Tuning a minibinder against 5-formyltetrahydrofolate cyclo-ligase

The target is 5-formyltetrahydrofolate cyclo-ligase, an enzyme of folate metabolism, here from Eubacteriales. The site spans a helical stretch, nearby strands and their loops, forming a hydrophobic patch with polar and charged edges.

Target sequence, possibly a single domain of the enzyme: MGEKKQIRDLLKGRREGLAPAQVQGLSEKICRNICRQPWFLQAGTVCFYYPLGNEVDLLPLAREALGMGKELAFPRVEGKGMEFFRVGSLDEFREGSFHVMEPTGSEPVTAVGALALVPGVGFDAHGNRLGYGGGYYDRYFASHPDMVKVGVAYGLQLVGQLEKGEYDVPMDGVVTEEGFCPTCDLL

Starting binder, a helical protein of 64 residues: MSDEMQEFINELQKEFVKSGMEAKEYIKEQLKNNPSVVKAYKELGEEKLLAHLKFYLKQYRKSN

Every structure here is a model, and computation rather than experiment decides whether a swap strengthens binding, weakens it or leaves it alone.

At the start, the binder's fourth helix lies across the patch, with its F55 against target W39, V148, V150, D172, F180 and P182. Its first helix reaches target R36 and P38. Each variant is built on and compared with the baseline, meaning the best design so far.

1. What does E47K, a charge reversal on the binder's fourth helix, do? Result: a predicted loss, so E47 stays. The glutamate rests against target C184, whereas the lysine variant cannot be placed reliably on the target. E47 has no salt bridge to the target to lose, so its contacts leave the cause unclear.

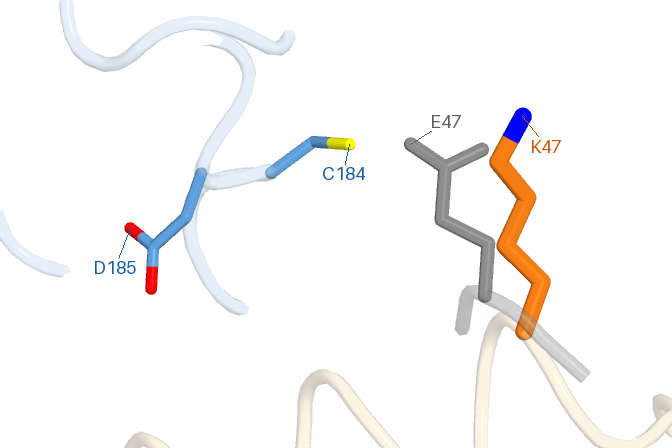
The E47K swap near target C184 and D185, with the old side chain in gray, the new one in orange and target residues in blue. Each close-up shows one of several predicted models, with close polar atoms joined by dashes; the discussion ignores those that don't recur across predictions.

2. How does A51L, one turn along the same helix, fare? Result: predicted binding is essentially unchanged, and the baseline keeps alanine. Binder A51 touches target P182 and C184, while leucine touches only P182. The binder shifts, and its K58 gains hydrogen bonds to the backbone of target P145 and M147, but its D3 loses a salt bridge to target R36. These and other exchanges may roughly cancel.

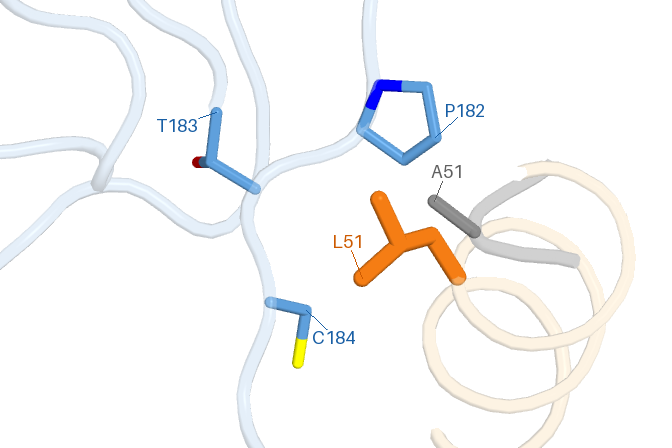
A51L beside target P182, T183 and C184.

3. What happens with Q6L+F55Y, one swap on each contacting helix? Result: the pair brings a predicted loss, and neither swap is kept. Binder Q6 lies against target R36 and F55 fills the central patch, but the variant has no dependable binding geometry. Tyrosine adds a hydroxyl that could be costly to bury among greasy residues, though this variant cannot separate the two swaps.

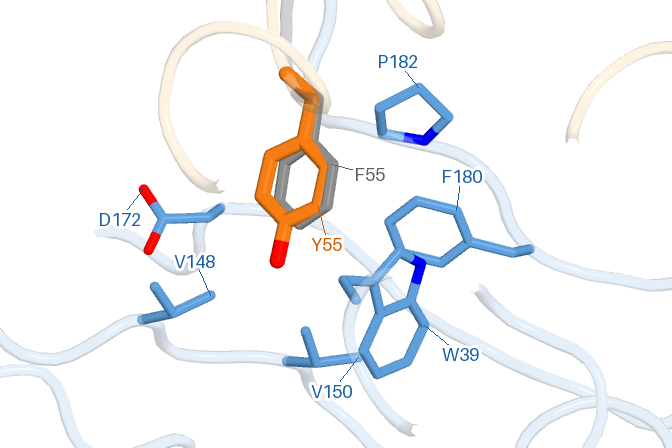
F55Y, with the variant laid onto the baseline's pose, among target W39, V148, V150, D172, F180 and P182.

4. And D3N+F55L, which neutralizes an acid and replaces a ring? Result: a predicted loss that leaves the baseline in place. Asparagine lacks the charge behind binder D3's salt bridge to target R36, and leucine offers the central patch less surface than phenylalanine. Either change could matter, and the model gives no trustworthy arrangement in which to inspect them.

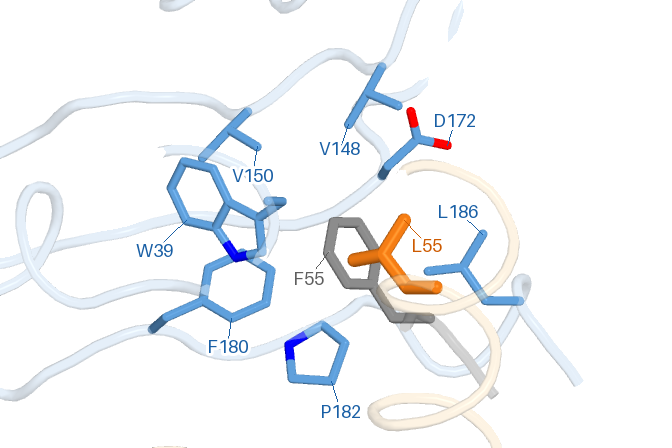
F55L among target W39, V148, V150, D172, F180, P182 and L186.

5. What does an aromatic ring do in A51F? Result: this swap is a predicted loss and is dropped. Binder A51 sits against target P182 and C184, and with phenylalanine there the binder's placement becomes uncertain. Since leucine is tolerated with a shift, the position seems to have some room, but perhaps too little for a rigid ring.

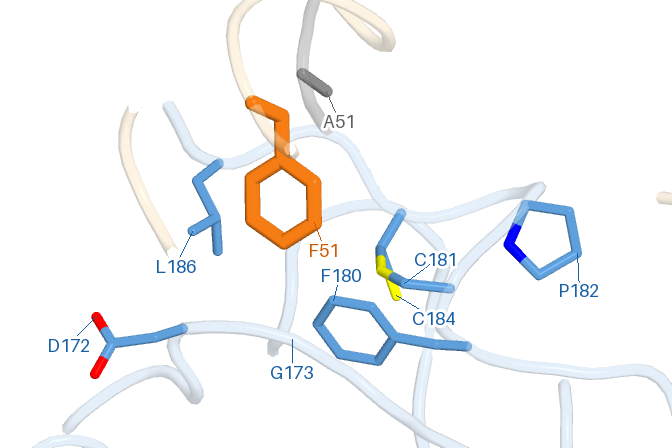
A51F with target D172, G173, F180, C181, P182, C184 and L186.

6. How does the binder respond to Q6L+H52Y? Result: a predicted gain, and both swaps enter the baseline. Binder H52 touches only target P182. Tyrosine keeps that contact, lies against target F180 and hydrogen bonds to its backbone. On the first helix, L6 has no consistent partner where Q6 meets target R36. The binder also shifts, losing the salt bridge from its D3 and bringing its K54 against target L187. Tyrosine's longer reach looks the likelier explanation, but neither swap is tested alone.

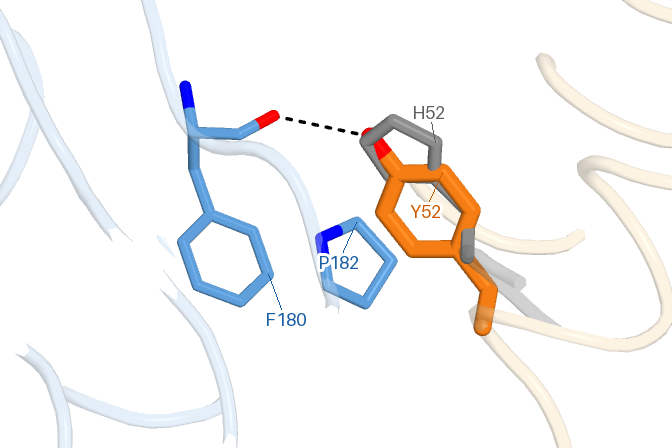
H52Y next to target F180 and P182.

7. What comes of K54R, one positive side chain for another? Result: no appreciable change in predicted binding, so lysine remains. In the current baseline, binder K54 leans on target C184 and L187, while arginine only grazes L186. Those particular lysine contacts therefore appear dispensable.

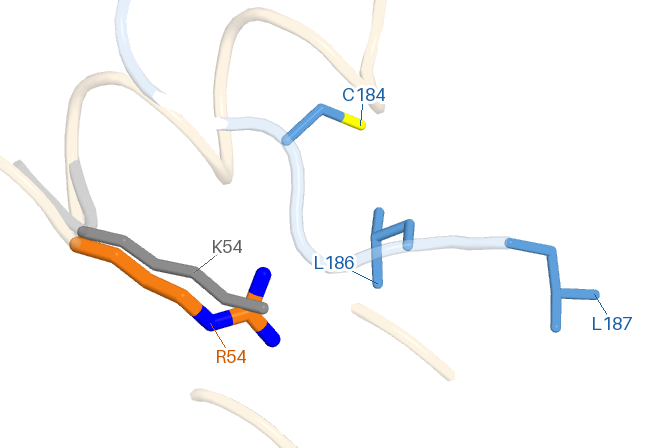
K54R near target C184, L186 and L187.

8. What about K54H at the same position? Result: histidine gives a predicted loss and is set aside. It has no lasting contact to replace lysine's with target C184 and L187. The binder also moves, regaining its D3 salt bridge but pulling its Y56 off target P38 and W39. Because arginine gives up the same lysine contacts without harm, the cost may lie in this movement or in losing a long, positive side chain.

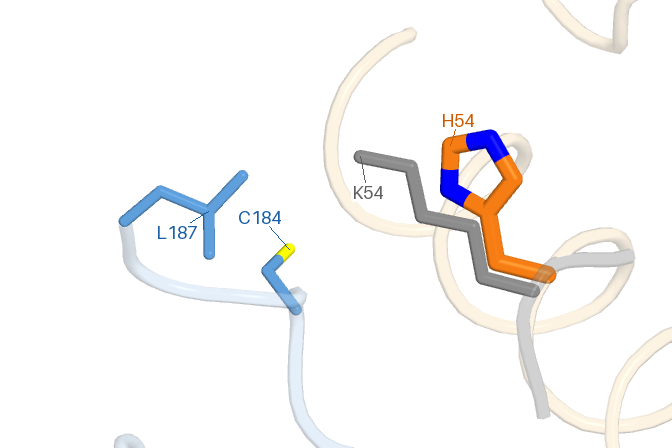
K54H alongside target C184 and L187.

9. What follows when Q59L puts a hydrocarbon in place of an amide? Result: the swap yields a predicted gain and joins the baseline. Binder Q59, late in the fourth helix, touches target W39 and hydrogen bonds to its backbone. Leucine gives up that bond and nestles against target W39 and Q42, suggesting that nonpolar contact suits this spot better. An accompanying shift may contribute, since it returns binder D3 and L6 to target R36, and binder N10 to target P38, while giving up contacts elsewhere.

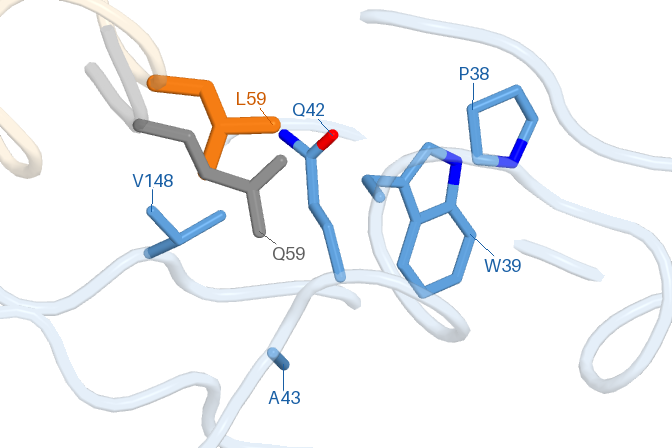
Q59L amid target P38, W39, Q42, A43 and V148.

10. Where does Y56L+L59Q lead? Result: to a large predicted loss, and the baseline stands. Binder Y56 spans target P38 and W39, but leucine reaches only W39. Q59 recovers its backbone hydrogen bond, while binder D3, L6 and N10 lose their hold on target R36 and P38. Undoing Q59L presumably explains part of the drop, and its size hints that removing the ring at 56 also costs something.

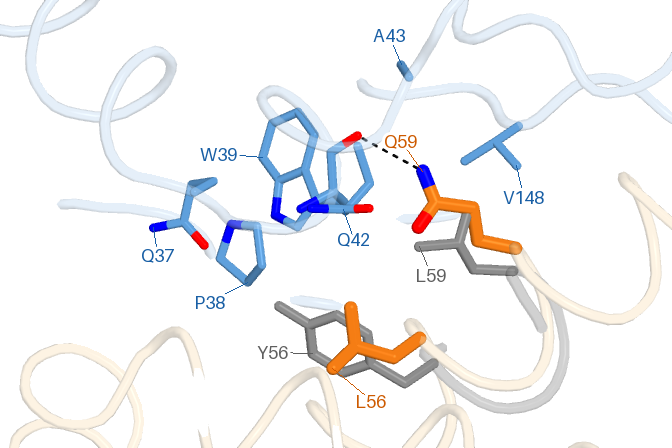
Y56L+L59Q with target Q37, P38, W39, Q42, A43 and V148.

11. Does shortening an acid with E47D matter? Result: predicted binding holds about level, and the swap is not adopted. Binder E47 touches target C184 and L186, whereas aspartate keeps no stable contact; elsewhere, binder L6 picks up target P38. Taken with E47K, this suggests that charge matters more than packing at position 47.

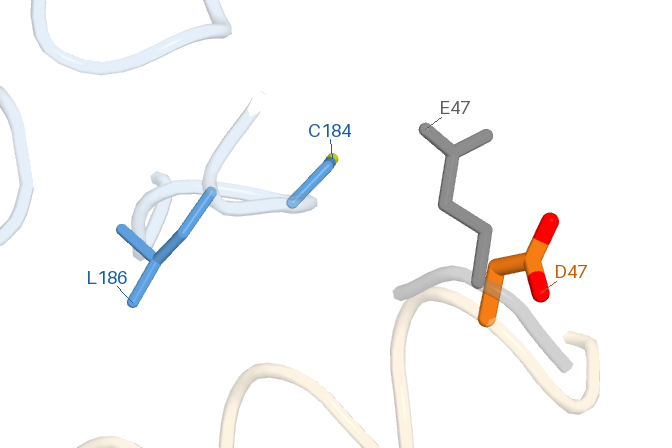
E47D close to target C184 and L186.

12. What is the effect of K62A, near the binder's C terminus? Result: a large predicted gain, making this the new baseline. Binder K62 hydrogen bonds to the backbone of target P145, D146 and M147, but it also holds a positive charge near target K149. Alanine merely brushes target V112, G113, D146 and V148. Relief from repulsion, and from the cost of stripping water off a lysine, plausibly outweighs the lost bonds. A well-connected residue can still be a liability.

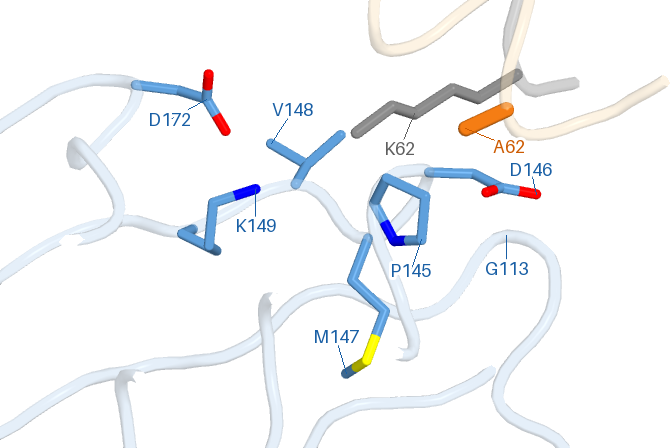
K62A with target G113, P145, D146, M147, V148, K149 and D172.

13. How does Y52D, a small acid in place of a ring, turn out? Result: the predicted loss is large, so tyrosine stays. Binder Y52 covers target F180 and P182 and bonds to the F180 backbone, while the aspartate variant finds no convincing placement. A short, charged side chain is probably a poor match for those nonpolar rings. As a lone swap, this shows that the prediction depends strongly on position 52.

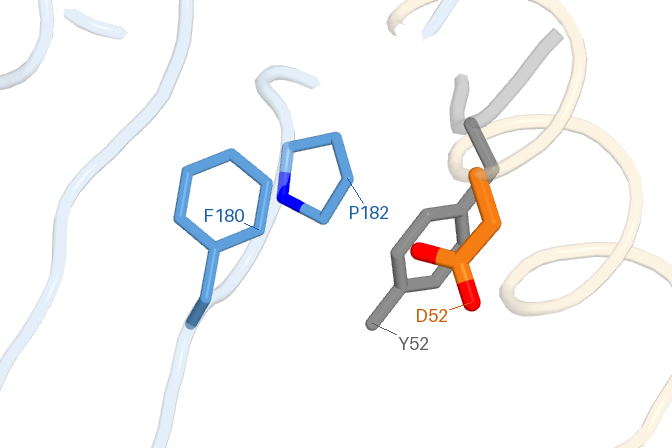
Y52D beside target F180 and P182.

14. What do two new charges do in N10D+Y52R? Result: together they produce a large predicted loss, and both are discarded. In the baseline, binder N10 meets target P38, and Y52 meets target F180 and P182. The variant's position is too uncertain to assign contacts. Losing tyrosine would fit the Y52D outcome, but the acid on the first helix may share the blame.

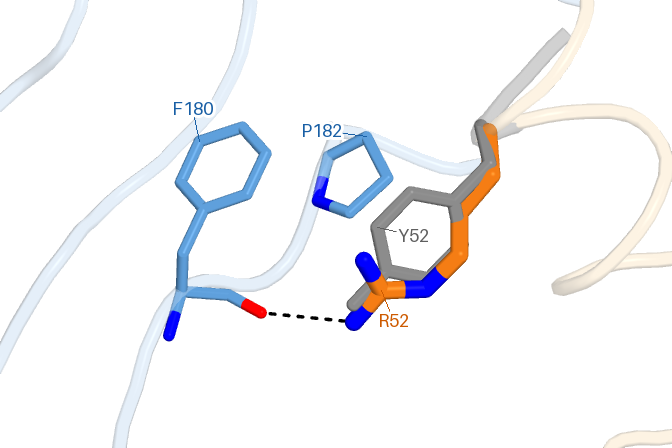
Y52R beside target F180 and P182.

15. What does M1W do at the binder's N terminus? Result: a large predicted loss, and methionine is retained. Both residues hydrogen bond to target R36 through their own backbone, so the contacts do not explain the difference.

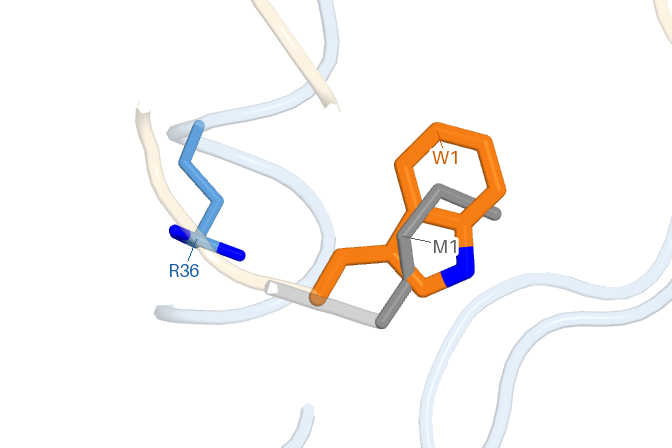
M1W near target R36.

The best design overall carries Q6L+H52Y+Q59L+K62A. It shows a large predicted gain over the start, and its interface is modelled with confidence.

Final sequence: MSDEMLEFINELQKEFVKSGMEAKEYIKEQLKNNPSVVKAYKELGEEKLLAYLKFYLKLYRASN

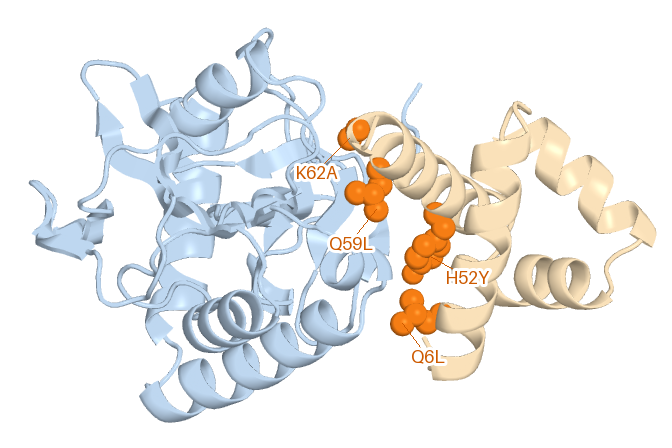
The final complex, with the target in pale blue, the binder in pale orange and side chains that differ from the start as orange spheres.

So what does this target want? The predictions favor an aromatic and hydrophobic face on the binder's fourth helix. Binder F55 occupies the central patch, Y52 covers target F180 and P182 while bonding to the backbone, Y56 spans target P38 and W39, and L59 meets target W39, Q42 and V148. Around that core, binder D3 and K58 form salt bridges with target R36 and D172 respectively, and binder L6 and N10 rest on the target's helical edge.

The predictions also favor a small, neutral residue at binder position 62, near target K149. They accept either acid at binder 47, alanine or leucine at 51, and lysine or arginine at 54. They argue against lysine at 47 or 62, phenylalanine at 51, aspartate at 52, histidine at 54 and tryptophan at 1. Arginine at 52 and replacements for F55 or Y56 also look best avoided, though that evidence comes only from paired swaps.